The target was a minor capsid protein from Eubacteriales, or possibly a single domain of it. The site lay toward the end of its chain. Helices supplied the acidic E53, E54, E58, E79 and D83, along with S57, L60, Q61, K62 and L82, while loops added F65, Y69, P71 and the terminal L85.

Target sequence: MDKGKEPLDKNWKSSTIKYDTQLFAENQIEFMKEIGISINFSNISDDDYVAIEEKVSEYLQKKGFNEDYSPNEDGKMCESILDML

The binder was a nanobody of 120 residues, numbered sequentially along its chain, and at the outset it had no reliable pose on the target.

Starting nanobody: EVQLVESGGGLVQPGGSLRLSCTTSTSDFSSYWMGWYRQAPGKQRELVASITPGGRTFYADSMKGRFTISRDNARNTVFLEMNNLTTEDTAVYYCNALLYRRGLGSQIYWGQGTQVTVSS

Folding the sequences together gives this model.
Amino acid sequence: MDKGKEPLDKNWKSSTIKYDTQLFAENQIEFMKEIGISINFSNISDDDYVAIEEKVSEYLQKKGFNEDYSPNEDGKMCESILDML
Amino acid sequence: EVQLVESGGGLVQPGGSLRLSCTTSTSDFSSYWMGWYRQAPGKQRELVASITPGGRTFYADSMKGRFTISRDNARNTVFLEMNNLTTEDTAVYYCNALLYRRGLGSQIYWGQGTQVTVSS
């Protein structure tokens, strides 16, 4: 949702309101480091965003689901990270 | 609902090659992360290879160099080329499709599998 359109009916200040230089929460960053993403989370480049999407989606596919095909806790973490991109 | 149909399995001698195919029923195939998994008797299902919507590939370490995953978005098909096969590659091979859409969560689908048997 968070892209170029109002959250309901109004234009957001789309370019100005991020409350810190980190896009991701601390637990999301810790998870990404644990699965092997090695980037500068204080200055994320366009190539870094691509690497995050690919690595997190790969992990989601490999380890993100229970035997009944519902997302497990790692899967939900992966989804939360992908939602930020 | 997405249906996945694997084909191309069979019996092959050690050192041989096989090409597996997986055709999907979705109209939005290009948006799916596709993968191949396998399960040998008495073992857990394991990743063999996966391929992103954009065509980037990932392989389990033990498969690197022998197996190649590819996709044909026009034919809704993902392939696994398997070379230099050994008896340890004997397993049921499963096709997998992952759809993720921002804010909507994720869905994963599995095929019924195709048997690959490597035996002299």

Nothing was tested at the bench: all structures and effects on binding were computed. Each step applied one or two swaps to the best design so far, called the parent, and was judged against it.

The first step changed F to T at position 58, in CDR2, and predicted binding was stronger. The starting design offered no dependable contacts for comparison, but the new threonine lay at the edge of target E58. A small polar side chain probably suited this acidic neighbour better than a phenyl ring. The variant became the parent.

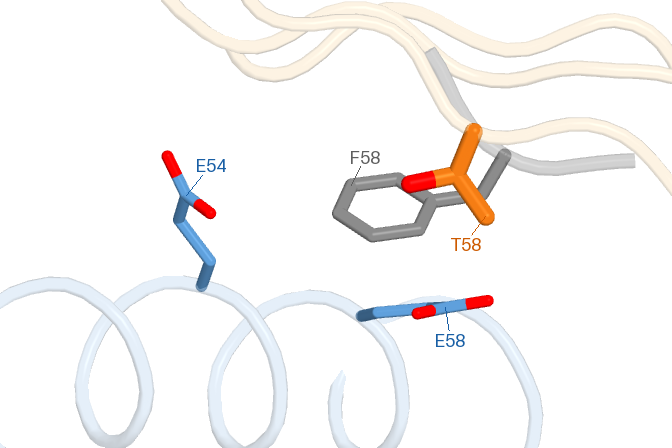
F to T at position 58 near target E54 and E58, with the old side chain gray, the new one orange and target residues blue. These views use one predicted model apiece and draw its polar contacts as dashes; the description keeps to bonds found in a majority of the models.

Two CDR3 swaps, Y to L at position 100 and I to L at position 108, together reduced predicted binding. In the parent, the tyrosine lay against target L82 and hydrogen-bonded to D83 and its backbone, while the isoleucine rested on target Q61, F65 and Y69. The variant could not be placed with confidence and was dropped, with neither swap singled out as the cause.

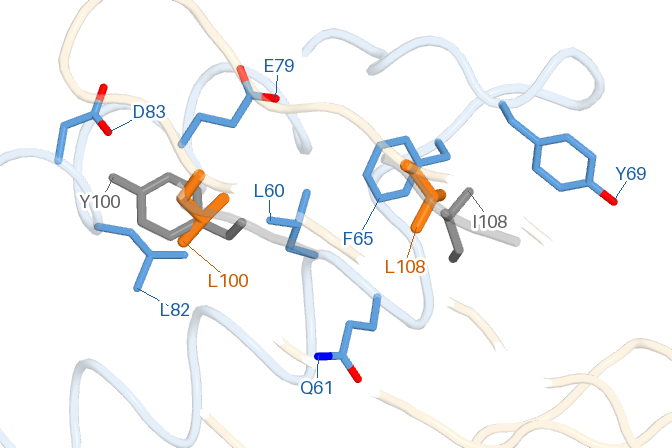
Y to L at position 100 and I to L at position 108, with target L60, Q61, F65, Y69, E79, L82 and D83.

With R to G at position 102, in CDR3, the modelled interaction got weaker. The arginine had lain along target D83 and hydrogen-bonded to the backbone of L85. Glycine could offer neither that reach nor a positive charge beside the acid, which may explain why the pose became uncertain. Arginine stayed.

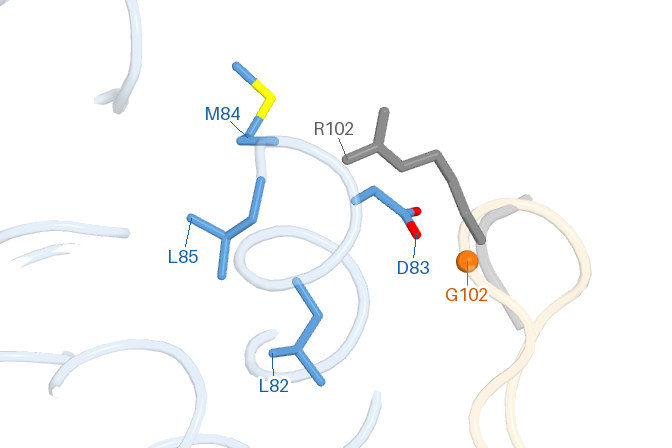
R to G at position 102, with target L82, D83, M84 and L85.

The next step paired W to N at position 33, in CDR1, with R to K at position 56, in CDR2, and predicted binding improved. The tryptophan had covered target E54, S57 and E58; asparagine gave up those contacts but kept the backbone hydrogen bond to Q61. Lysine preserved the arginine's packing and salt bridge with target E54. Removing a bulky ring from a polar surface may have helped, but the swaps were not tested separately. Both were carried forward.

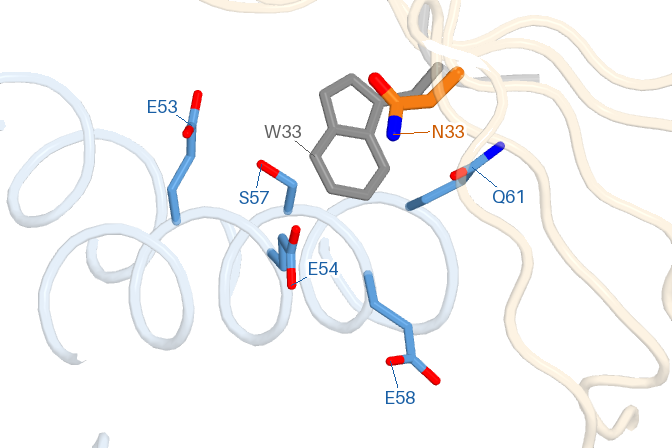
W to N at position 33, with target E53, E54, S57, E58 and Q61.

Y to F at position 100 was predicted to strengthen binding. The tyrosine had touched target L82 and made hydrogen bonds to D83 and to the backbone of L82 and D83. Phenylalanine lost those bonds but packed across E79, L82 and D83. Buried polar groups must shed water, so their bonds do not always repay the cost, and the plain ring may have seated better. It joined the parent.

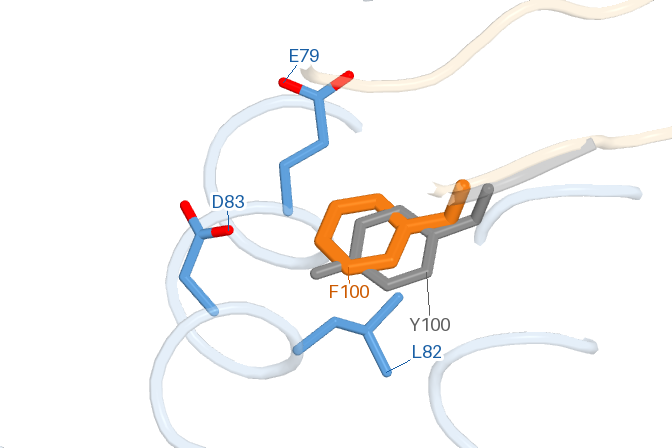
Y to F at position 100, with target E79, L82 and D83.

Changing G to D at position 105 and Q to L at position 107, both in CDR3, made predicted binding far weaker. The glycine had only grazed target E79, and the glutamine F65, yet the variant had no trustworthy pose. An aspartate beside E79 might have been repelled, or the loop might have needed glycine. The pair was discarded.

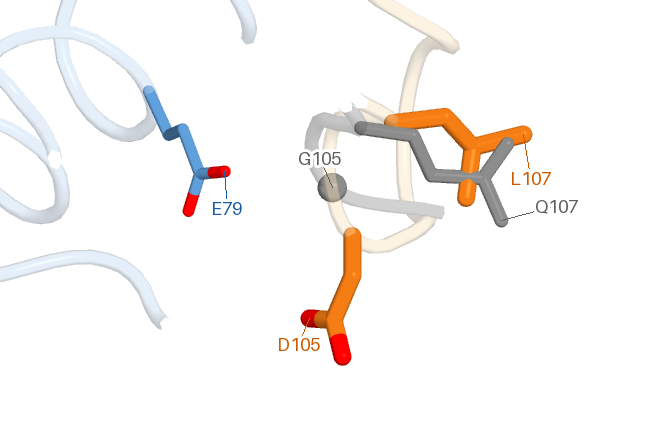
G to D at position 105 and Q to L at position 107, with target E79.

Predicted binding was stronger after P to K at position 53, in CDR2. The proline had made no consistent contact, and the lysine merely brushed target E53, while binder L98 gained packing against target S57. A positive charge near the acidic helix, or a loop freed of proline, could have contributed. This variant became the parent.

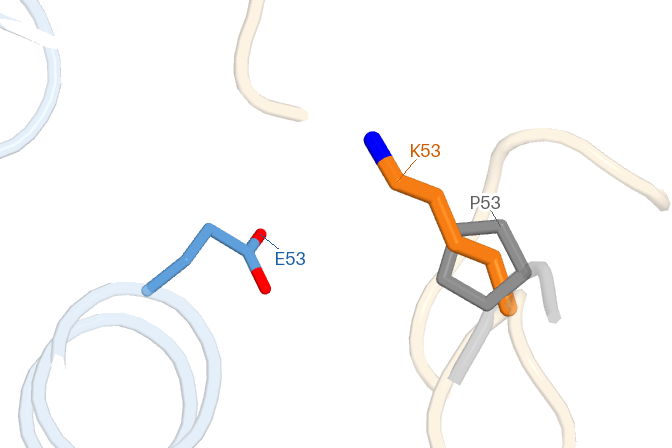
P to K at position 53, with target E53.

G to K at position 105 greatly reduced predicted binding. Although lysine was opposite in charge to target E79, which the glycine skimmed, no reliable pose remained. Charge repulsion could not account for this loss, which pointed instead to limited room or to the shape of the loop. The parent was retained.

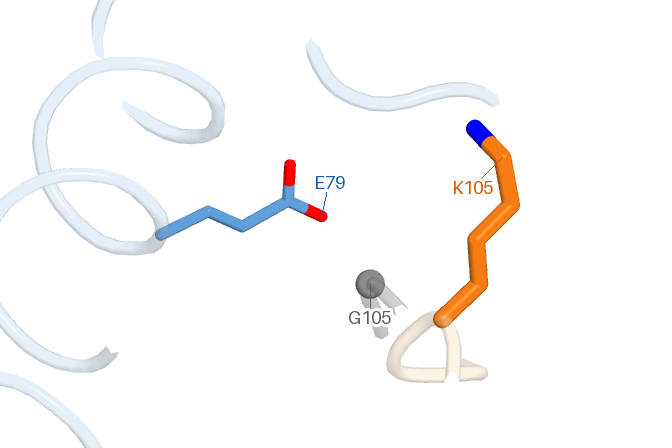
G to K at position 105, laid onto the parent's pose, with target E79.

Reversing the first swap, T to F at position 58, was predicted to weaken binding. In the current parent, the threonine both packed against target E58 and hydrogen-bonded to it, whereas phenylalanine only packed. The result again suggested that a large nonpolar ring was a poor partner for this glutamate, and threonine stayed.

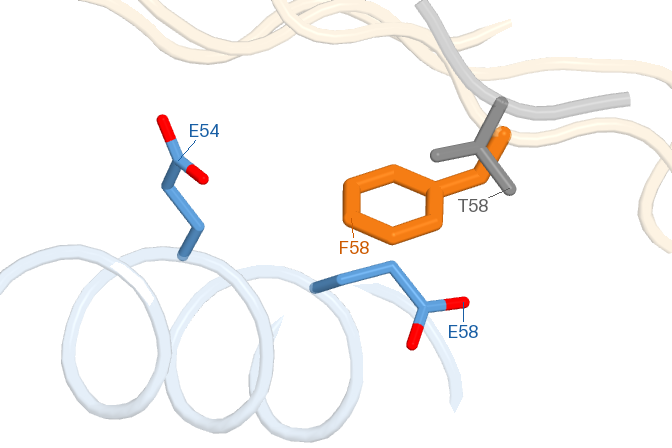
T to F at position 58, with target E54 and E58.

T to N at position 58 left predicted binding essentially unchanged. Asparagine also kept the contact with target E58 without the hydrogen bond, so that bond seemed dispensable. Modest size and polarity better explained why threonine and asparagine both outdid phenylalanine. The parent was left as it was.

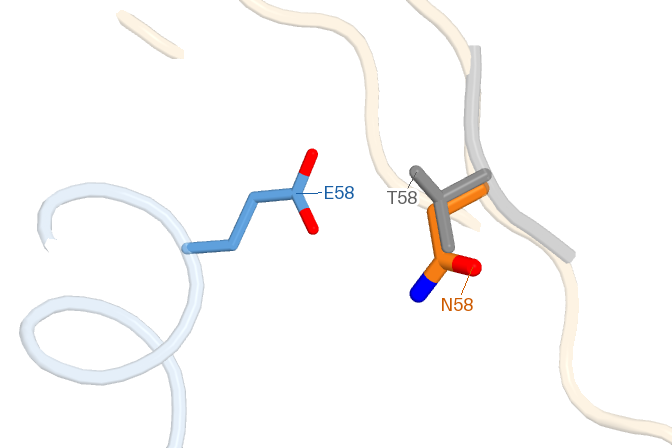
T to N at position 58, with target E58.

The modelled interaction got much weaker with F to L at position 100 and I to P at position 108. The phenylalanine had rested on target E79, L82 and D83, and the isoleucine on Q61, F65 and Y69. With both altered, the pose was uncertain. Proline could also have distorted the backbone, but its share of the loss was unknown, and neither swap was kept.

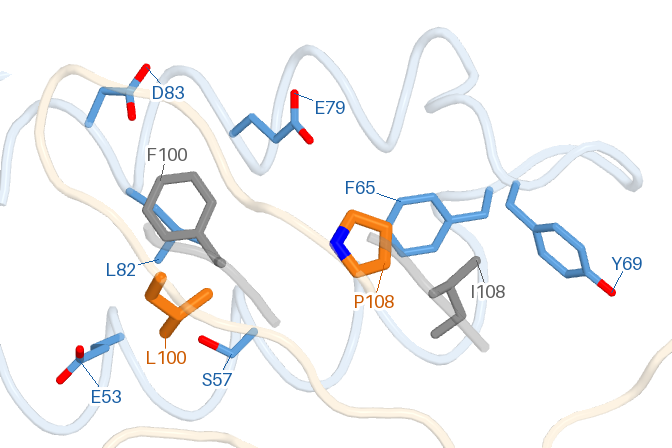
F to L at position 100 and I to P at position 108, with target E53, S57, F65, Y69, E79, L82 and D83.

For G to V at position 105, predicted binding was far weaker. The glycine's faint contact with target E79 again gave way to an unreliable pose. Acidic, basic and nonpolar replacements had now all accompanied large losses, suggesting that the loop needed glycine's small size or its freedom to adopt unusual backbone angles. Glycine remained.

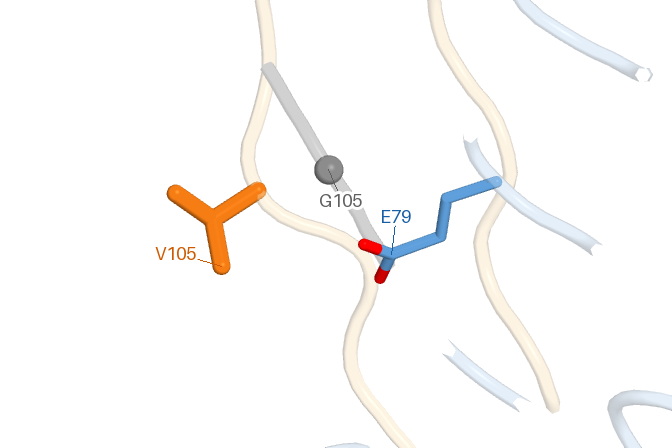
G to V at position 105, laid onto the parent's pose, with target E79.

On its own, F to L at position 100 sharply reduced predicted binding and left the nanobody without a dependable placement. Leucine was hydrophobic too, but presumably lacked the broad, flat face with which the ring spanned target E79, L82 and D83. The swap was rejected.

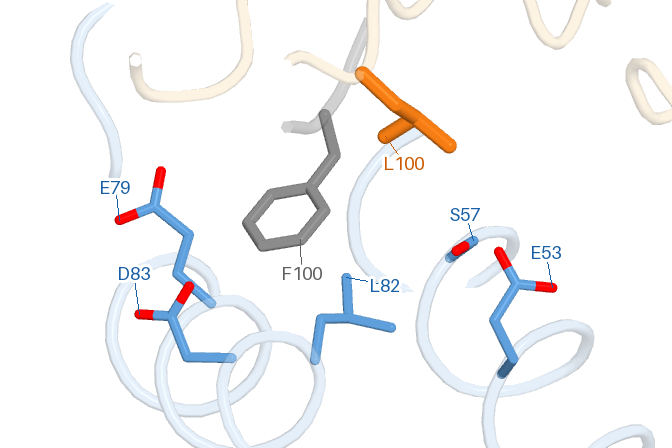
F to L at position 100, laid onto the parent's pose, with target E53, S57, E79, L82 and D83.

L to I at position 98, in CDR3, was predicted to weaken binding greatly. The leucine had nestled among target S57, L60, Q61 and F65, while the isoleucine variant had no convincing pose. These isomers differ in where they branch, so a branch next to the backbone probably fitted this spot poorly. Leucine was retained.

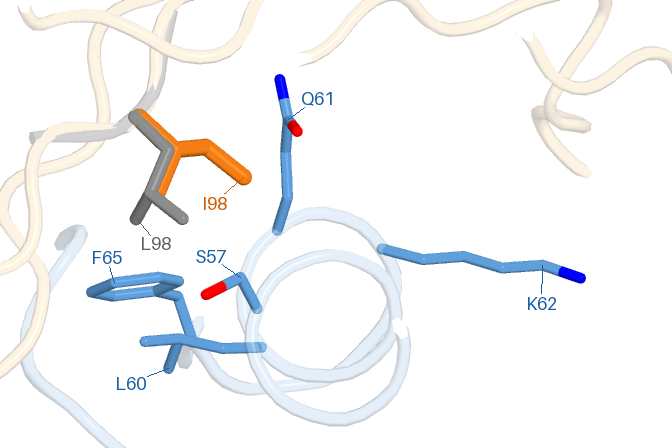
L to I at position 98, laid onto the parent's pose, with target S57, L60, Q61, K62 and F65.

Predicted binding was much weaker when F to W at position 100 was combined with R to Y at position 102. Tryptophan kept contact with target L82 and D83 and added a hydrogen bond to D83, but lost E79. Tyrosine still lay against D83, without the arginine's charge or its bond to the L85 backbone. Either swap could have been responsible, and both were set aside.

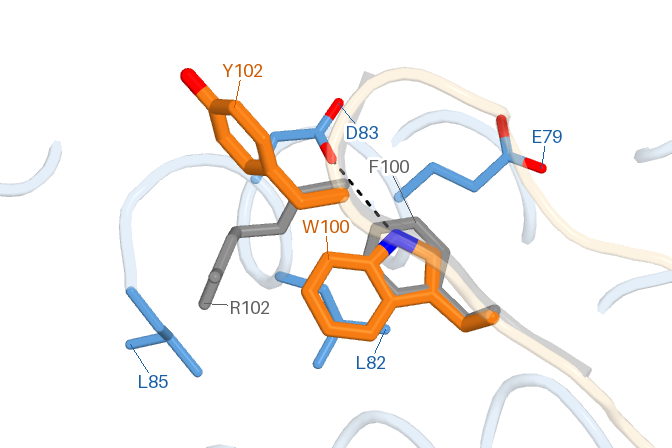
F to W at position 100 and R to Y at position 102, with target E79, L82, D83 and L85.

After F to V at position 100, the modelled interaction got far weaker. Valine reached only target L82, giving up E79 and D83, and new packing of binder R102 against target L85 did not compensate. Like leucine, valine appeared unable to cover the surface as a ring did. Phenylalanine stayed.

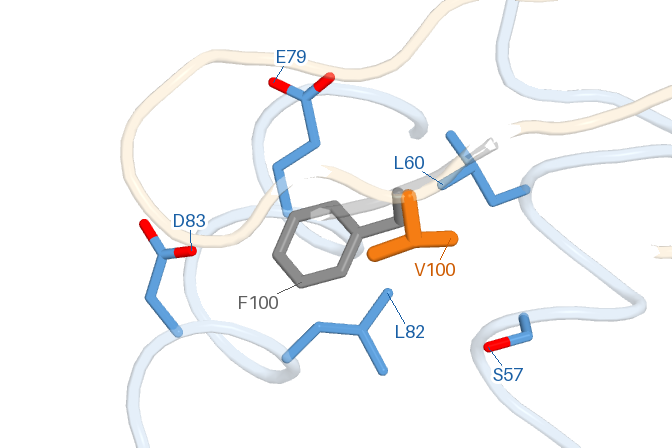
F to V at position 100, with target S57, L60, E79, L82 and D83.

I to L at position 108 left predicted binding about the same. Leucine held on to target F65 but lost Q61 and Y69. In CDR2, binder T52 gained packing and K56 a salt bridge with target E58, while binder T58 lost its packing there. These shifts may have balanced out, and the parent stood.

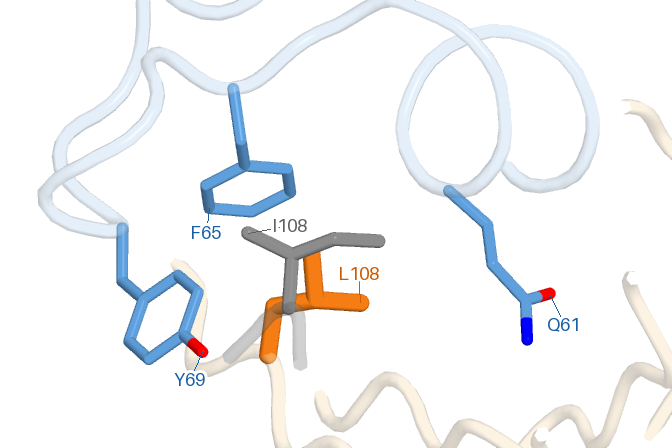
I to L at position 108, with target Q61, F65 and Y69.

With I to V at position 108, predicted binding was greatly reduced. Valine likewise touched only target F65. Binder N33 gained a hydrogen bond to target S57, and binder T52 bonded to E54 and packed on E58, but binder Y37, T58 and N96 lost their packing on target K62, E58 and Q61, respectively. Since leucine was tolerated, the smaller valine may have left too little bulk to keep the surrounding interface seated. It was not adopted.

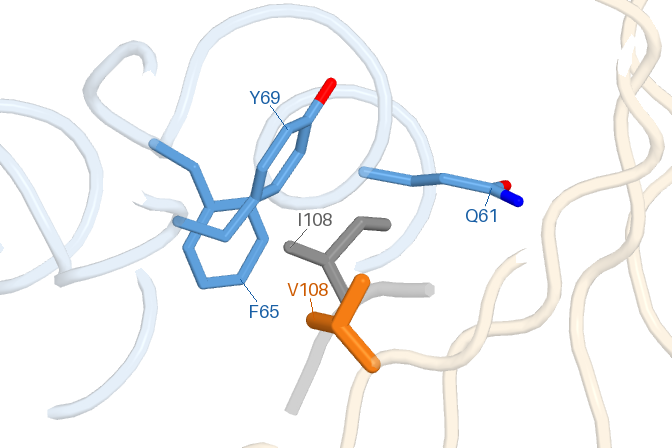
I to V at position 108, with target Q61, F65 and Y69.

The best design overall was therefore the parent established by P to K at position 53. It carried N33, K53, K56, T58 and F100, had a confidently modelled interface, and was predicted to bind far more strongly than the starting nanobody.

Final nanobody: EVQLVESGGGLVQPGGSLRLSCTTSTSDFSSYNMGWYRQAPGKQRELVASITKGGKTTYADSMKGRFTISRDNARNTVFLEMNNLTTEDTAVYYCNALLFRRGLGSQIYWGQGTQVTVSS

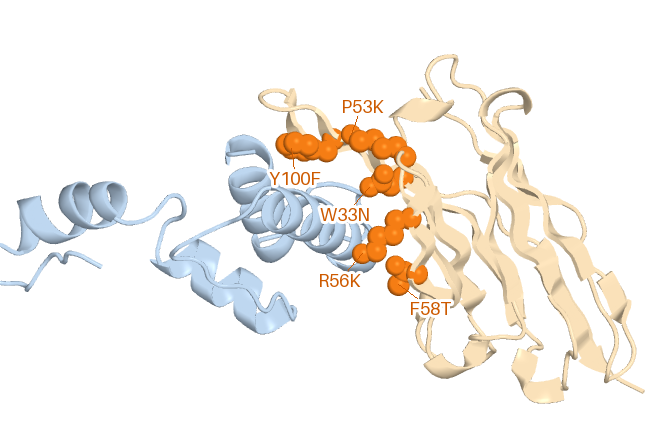
The whole final complex, with the target pale blue, the binder pale orange and side chains differing from the start as orange spheres.

The predictions favored an interface carried by closely fitted hydrophobic side chains in CDR3: leucine at position 98 against target S57, L60, Q61 and F65; phenylalanine at position 100 across target E79, L82 and D83; and isoleucine or leucine at position 108 against target F65. They also favored arginine at position 102 beside target D83 and L85, and glycine at position 105. Along the acidic helix, they preferred a small polar residue at position 58 and lysine over proline at position 53, with N33 and K56 supported only as a pair.

Other contacts in the model were never varied. Binder N96 hydrogen-bonded to target Q61, G103 to D83 and S106 to E79, while framework Y37 and L47 rested on target K62, and W110 on Y69. The changes to avoid, according to the predictions, were phenylalanine at position 58, isoleucine at 98, leucine or valine at 100, valine at 108, and the loss of R102 or G105.